The target was a MarR family transcriptional regulator.

Target sequence: MFKIKRIYEKPDEDDGLRVLIDHLWPRGLKKEDAKIDHWMKEIAPSDNLRKWFGHKEEHWQEFKSRYKKELKDKNELLKQLIDLGKNRKVTLLYAAKDEERNNAQVLLEILKKK

Starting binder sequence: DKELEEYYKKRLREIRRRQRIVDRLIIKLYSKGASPENKRIIKILNIINKKLYNQLASLKKEFKKFKKREKKKGGGGKKDKKDAKKDAKKDAAQ

Folding the sequences together gives this model.
Amino acid sequence: MFKIKRIYEKPDEDDGLRVLIDHLWPRGLKKEDAKIDHWMKEIAPSDNLRKWFGHKEEHWQEFKSRYKKELKDKNELLKQLIDLGKNRKVTLLYAAKDEERNNAQVLLEILKKK
Amino acid sequence: DKELEEYYKKRLREIRRRQRIVDRLIIKLYSKGASPENKRIIKILNIINKKLYNQLASLKKEFKKFKKREKKKGGGGKKDKKDAKKDAKKDAAQ
Repeated sequence: MFKIKRIYEKPDEDDGLRVLIDHLWPRGLKKEDAKIDHWMKEIAPSDNLRKWFGHKEEHWQEFKSRYKKELKDKNELLKQLIDLGKNRKVTLLYAAKDEERNNAQVLLEILKKK
Repeated sequence: DKELEEYYKKRLREIRRRQRIVDRLIIKLYSKGASPENKRIIKILNIINKKLYNQLASLKKEFKKFKKREKKKGGGGKKDKKDAKKDAKKDAAQ
């Protein structure tokens, strides 16, 4: 079972396993305060894709397409998340302010289809 | 009733603590690569995690029932004490 949550929101014991899926560490947040169980930065969008997207709304559809393409090459990481999610709740954490157009939304969509 | 509430809270914390330990081991083994031995250990750890998840879900249901009965006792129901003690004793027997 998967959900997404902005990492700056208060941790909840019902978050289950807390996995950060961004490539960069969240600005202004100490590791002791983040309460993350795992930082899976290898599943994040490539640096080139992240910088090109820049959270620009006009780039969102292309970003989704390109990130989904990158994720096809990361089947082992996706399998790890799916296996974890079979046995407990997994909360995917992201830093972006835009809650509707971010990497976590794309990853969640893929995980829920499997 | 106050003692029963603390019992449920302690049990929930302990199950969650064990889950985190098992999860950290699984994650560590994933980072070490795909050796047959690591895959076998991960399979065993996933079985343990499934049991812990089921225990947590069951205990959360029991705790919700307990809290619901405690609110009704403020309104005057006495039957629910028996059910709450039964549920707590069942967990202690595991």

All structures and effects on binding described here were computed, and none was measured experimentally.

## Variant 1: R16Y+Y30R+N46D

Predicted affinity for the target after R16Y+Y30R+N46D was reduced. In the starting binder, R16 formed salt bridges with target E13 and D14, Y30 rested against target Q80, and N46 grazed target N87. The variant could not be placed reliably on the target, and the loss could not be assigned to one substitution. The starting design remained the running best.

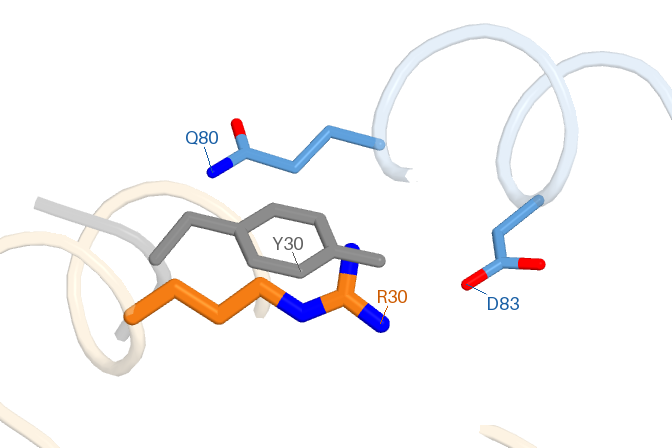
Binder substitution Y30R beside target Q80 and D83, with the old side chain in gray, the new one in orange and target residues in blue. In every panel, a dashed line is a polar contact in that particular model; only those that persist from model to model count as bonds in the text.

## Variant 2: K90D

Against the target, the K90D variant was predicted to perform on par with the running best. Neither lysine nor aspartate at this site in binder helix 3 made lasting contact with the target, which probably explained the tolerance of a charge reversal. It was not retained.

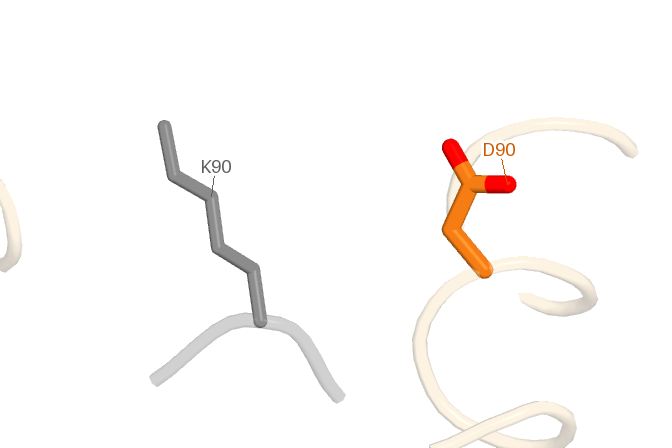
K90D, with the old binder superposed on the new pose and no target residue near enough to draw.

## Variant 3: E6Q

With E6Q, modelled affinity was neither raised nor lowered relative to the running best. This position in binder helix 1 had no stable target partner, whether acidic or neutral, and E6 was kept.

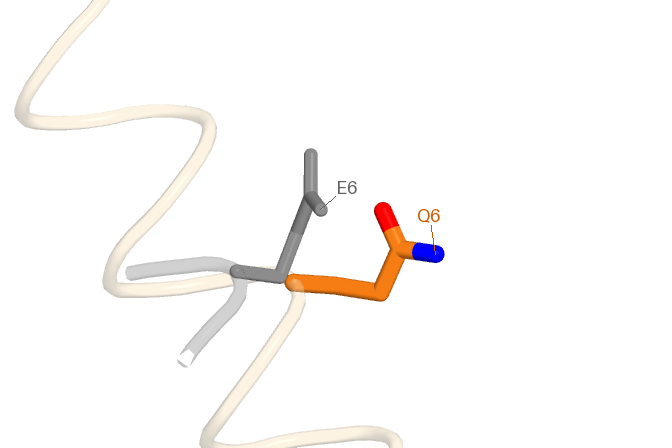
E6Q, with no target residue close enough to show.

## Variant 4: Y30W

The prediction for Y30W was a probable loss in affinity. The tyrosine in binder helix 1 had lain against target Q80, whereas the tryptophan variant had no well-defined binding mode. The larger indole may have fitted poorly, or the tyrosine hydroxyl may have been missed. Y30 was kept.

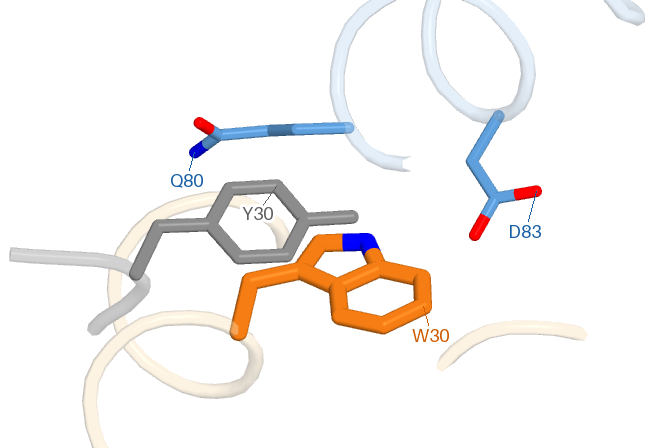
Y30W beside target Q80 and D83.

## Variant 5: R16H+Y30F+Y53F

With R16H+Y30F+Y53F in place, predicted binding fell. The binder lost the arginine that paired with target E13 and D14, along with the hydroxyls of Y30 and Y53, residues that lay against target Q80 and N87, respectively. No dependable complex emerged, the three effects could not be separated, and the variant was dropped.

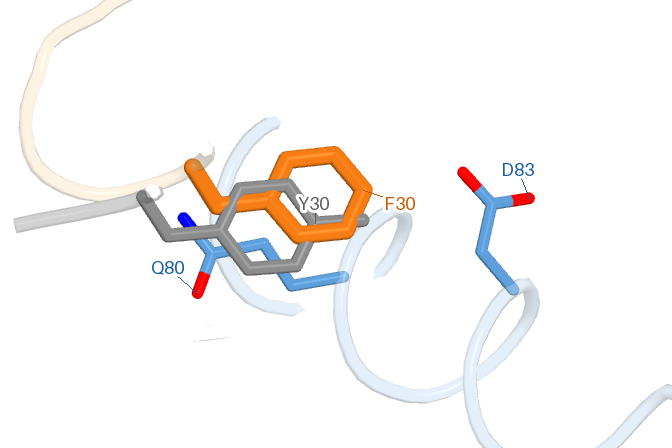
Y30F beside target Q80 and D83.

## Variant 6: I27S

The computed effect of I27S on affinity was detrimental. I27, in binder helix 1, had nestled against target L17 and H38, and with serine the binder's placement became uncertain. A small polar side chain probably could not replace that hydrophobic packing, and isoleucine stayed.

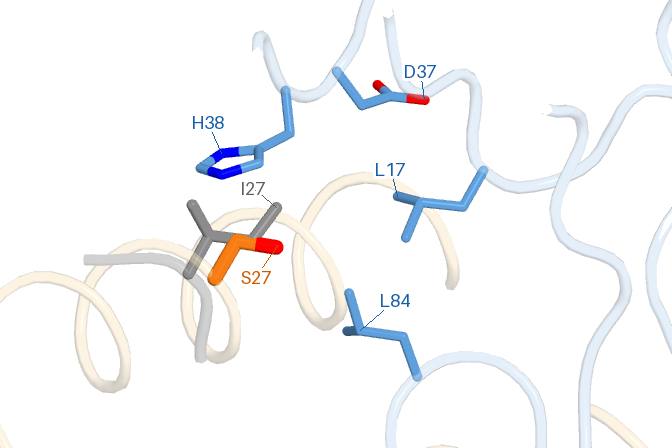
I27S among target L17, D37, H38 and L84.

## Variant 7: D23A

Predicted affinity for the target after D23A was improved. Alanine at this position in binder helix 1 gave up a salt bridge with target R88 but still touched both L17 and R88. Binder I26 and I27 gained packing against target L84, and binder R20 against target D37, while I27 lost its contact with target L17.

The smaller side chain may have let the helix settle differently while avoiding the cost of partly burying a carboxylate beside a leucine. This variant became the running best.

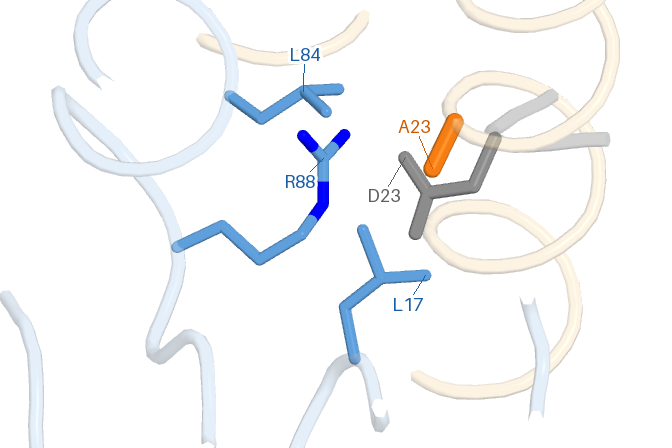
D23A beside target L17, L84 and R88.

## Variant 8: Q19D+S31Q+K86N

The Q19D+S31Q+K86N variant was predicted to perform better against the target than the running best. In binder helix 1, Q19 had only brushed target N87 and R88, whereas D19 lay against R88 and formed a salt bridge with it. Binder Q31 gained marginal contact with target H38, binder position 86 stayed disengaged, and binder N49 lost a hydrogen bond to the target N87 backbone.

The new charge pair was a plausible contributor, but no variant isolated it. All three substitutions were carried forward with D23A.

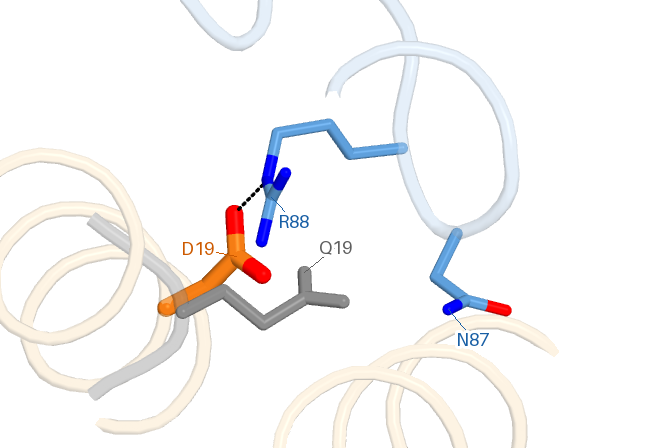
Q19D beside target N87 and R88.

## Variant 9: Y30S

With Y30S, modelled affinity was greatly lowered relative to the running best. Binder Y30 by then contacted target Q80 and D83 and hydrogen-bonded to D83, whereas serine scarcely reached Q80. Packing between binder I26 and target L84 also disappeared, as did a hydrogen bond from binder N46 to target D83. A hydroxyl apparently did little without the ring's reach and surface, and Y30 was kept.

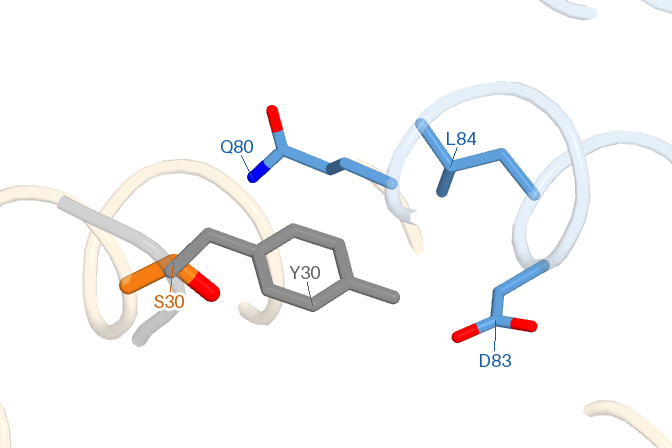
Y30S beside target Q80, D83 and L84.

## Variant 10: I27V

The prediction for I27V pointed to a loss in affinity. Valine met target H38 and L84 just as isoleucine had, so the contacts did not explain the result. Being shorter by a carbon, it may have filled the space less completely. It was not adopted.

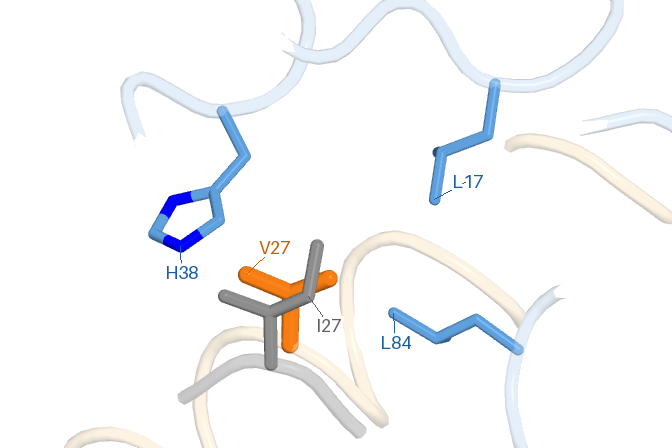
I27V beside target L17, H38 and L84.

## Variant 11: A23E+I27G+Y30H

With A23E+I27G+Y30H in place, predicted binding fell sharply. The substitutions returned an acid to the site facing target L17 and R88, removed the side chain that met target H38 and L84, and replaced the tyrosine bonded to target D83. Glycine could also have destabilized helix 1. No reliable bound structure was obtained, individual effects were unresolved, and the variant was discarded.

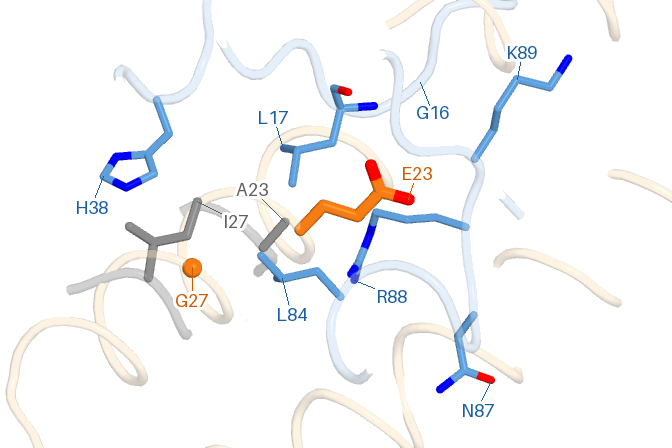
A23E+I27G, with the variant superposed on the earlier design's pose, near target residues including L17, H38, L84 and R88.

## Variant 12: R16E+R24K+I26V

The computed effect of R16E+R24K+I26V on affinity was strongly detrimental. Binder E16 lost the salt bridges to target E13 and D14 and put a negative charge near E13. Binder K24 preserved the packing and salt bridge with target D37, while V26 only skimmed target L84, where I26 had packed. Repulsion and poorer packing were both plausible causes, though neither was tested alone. None of the three was kept.

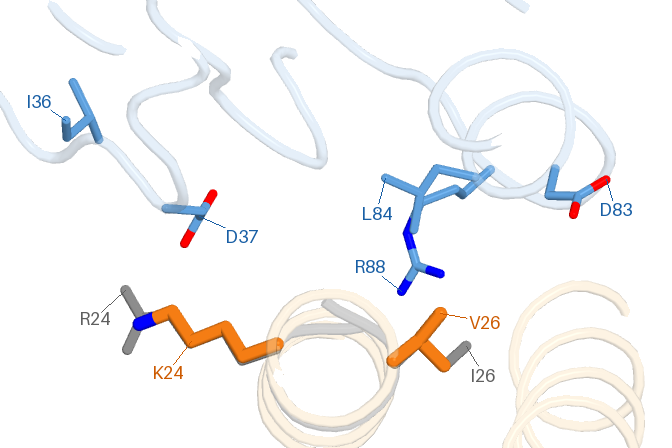
R24K+I26V with target I36, D37, D83, L84 and R88.

## Variant 13: R24A

Predicted affinity for the target after R24A was reduced. R24, in binder helix 1, had lain against target D37 and formed a salt bridge with it, whereas alanine made no persistent contact. This suggested that a long basic side chain was useful opposite that acidic loop residue, and R24 was retained.

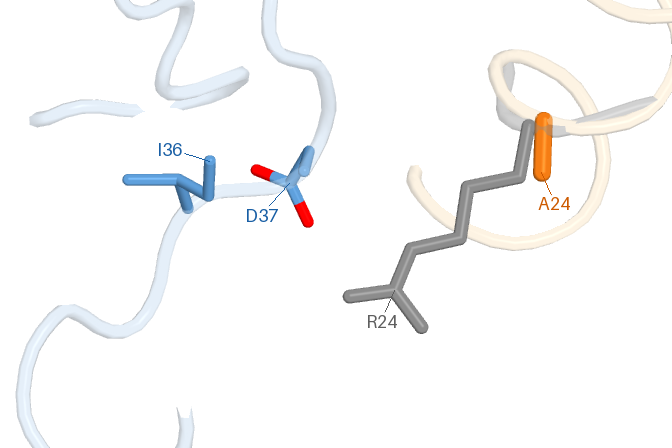
R24A beside target I36 and D37.

## Variant 14: R16S+A23S+R24S

Against the target, the R16S+A23S+R24S variant was predicted to perform far worse than the running best. Serines replaced the arginines that paired with target E13, D14 and D37, and added polarity at the site facing target L17. No convincing binding mode remained. Lost charge pairing may have contributed, consistent with R24A, but each substitution's share was unknown. The variant was set aside.

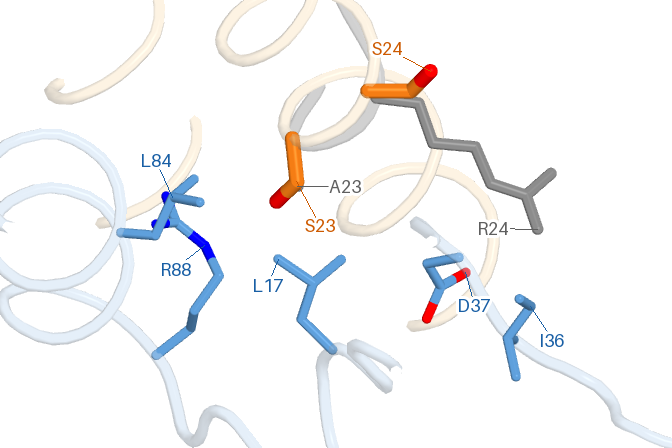
A23S+R24S with target L17, I36, D37, L84 and R88.

## Variant 15: N49F

With N49F, modelled affinity was greatly lowered relative to the running best. N49, in binder helix 2, had touched and hydrogen-bonded to target R88. F49 also lay against R88, with a backbone hydrogen bond, but binder A23 lost its contact with that arginine. The bulky ring may have drawn or pushed R88 away from helix 1, and it was not kept.

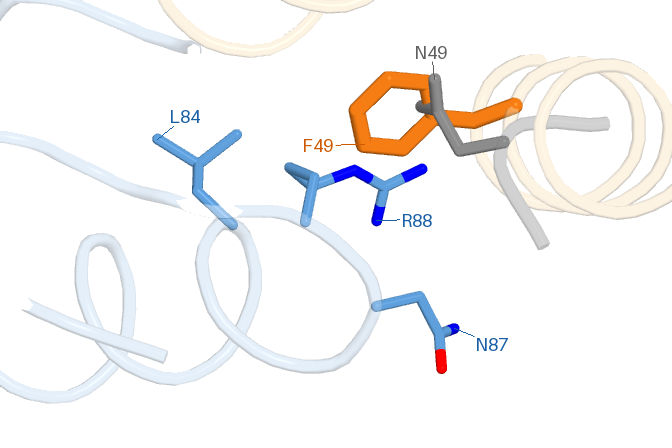
N49F beside target L84, N87 and R88.

## Variant 16: N49G

The prediction for N49G was a probable gain in affinity. Glycine gave up the hydrogen bond and packing with target R88 and made only glancing contact with N87 and R88. Binder Y30 gained contact with target K79. Hydrogen bonds from binder R20 to the target G16 backbone and from binder N46 to target D83 were lost, as was packing between binder K50 and target N87.

These changes did not readily explain the gain. Taken with N49F, the result suggested that the target's N87–R88 loop needed room here. N49G was carried into the running best.

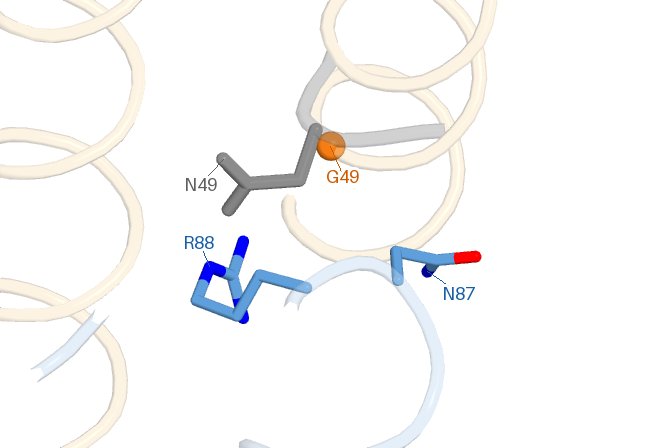
N49G beside target N87 and R88.

## Variant 17: I41K

With I41K in place, predicted binding stayed level. This position in binder helix 2 made no sustained target contact before or after, consistent with its indifference to a hydrophobic or charged side chain. I41 was kept.

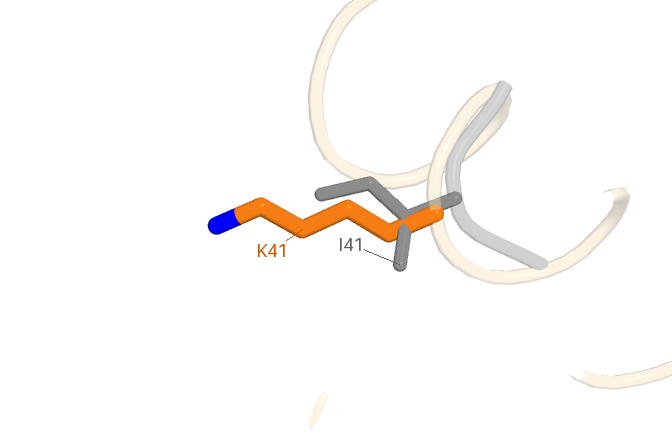
I41K, with no target residue near enough to draw.

## Variant 18: K90D

No effect on affinity was expected from K90D, now applied to the updated running best. As before, neither side chain engaged the target from binder helix 3, and the substitution was not retained.

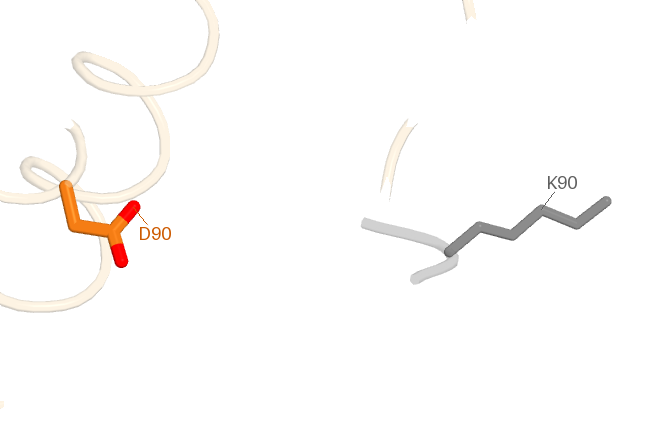
K90D, with the old binder overlaid on the new pose and no target residue close enough to show.

## Final design

The best design overall carried Q19D+D23A+S31Q+N49G+K86N. It was predicted to bind far better than the starting design, through a well-defined modelled interface.

Final binder sequence: DKELEEYYKKRLREIRRRDRIVARLIIKLYQKGASPENKRIIKILNIIGKKLYNQLASLKKEFKKFKKREKKKGGGGKKDKKDAKNDAKKDAAQ

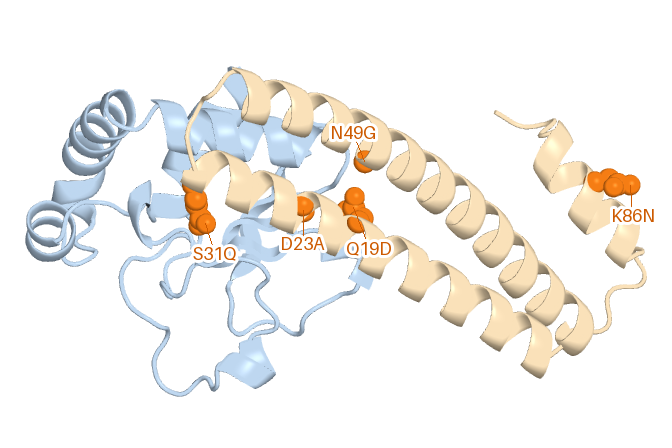
The final complex, with the target in pale blue, the binder in pale orange and side chains that differ from the start as orange spheres.

## What the predictions favored

The predictions favored an interface carried mainly by binder helix 1, with complementary charges beside a nonpolar patch. Basic R16 paired with target E13 and D14, and acidic D19 with target R88, although neither position was varied alone. Binder R20 lay against target D37. Arginine was also preferred to alanine at binder position 24, though its salt bridge to D37 was not among the final design's main contacts.

In the nonpolar patch, the preferred binder residues were a small alanine at 23, against target L17 and R88, and isoleucine at 27, against target H38 and L84. Binder I26 also covered L84, with less direct evidence of its importance. At binder position 30, tyrosine outperformed both serine and tryptophan. In the final model it lay along target K79, Q80 and D83 and hydrogen-bonded to D83 and the K79 backbone.

Binder helix 2 added support, with N46 and Y53 meeting target N87 and K60 pairing with target D14, while glycine was the best residue tried at 49. Substitutions at binder positions 6, 41 and 90 made no evident difference. The predictions argued against bulk at binder position 49, an acid at 23, a shortened side chain at 27, replacement of Y30, and loss of positive charge at 24 and probably at 16.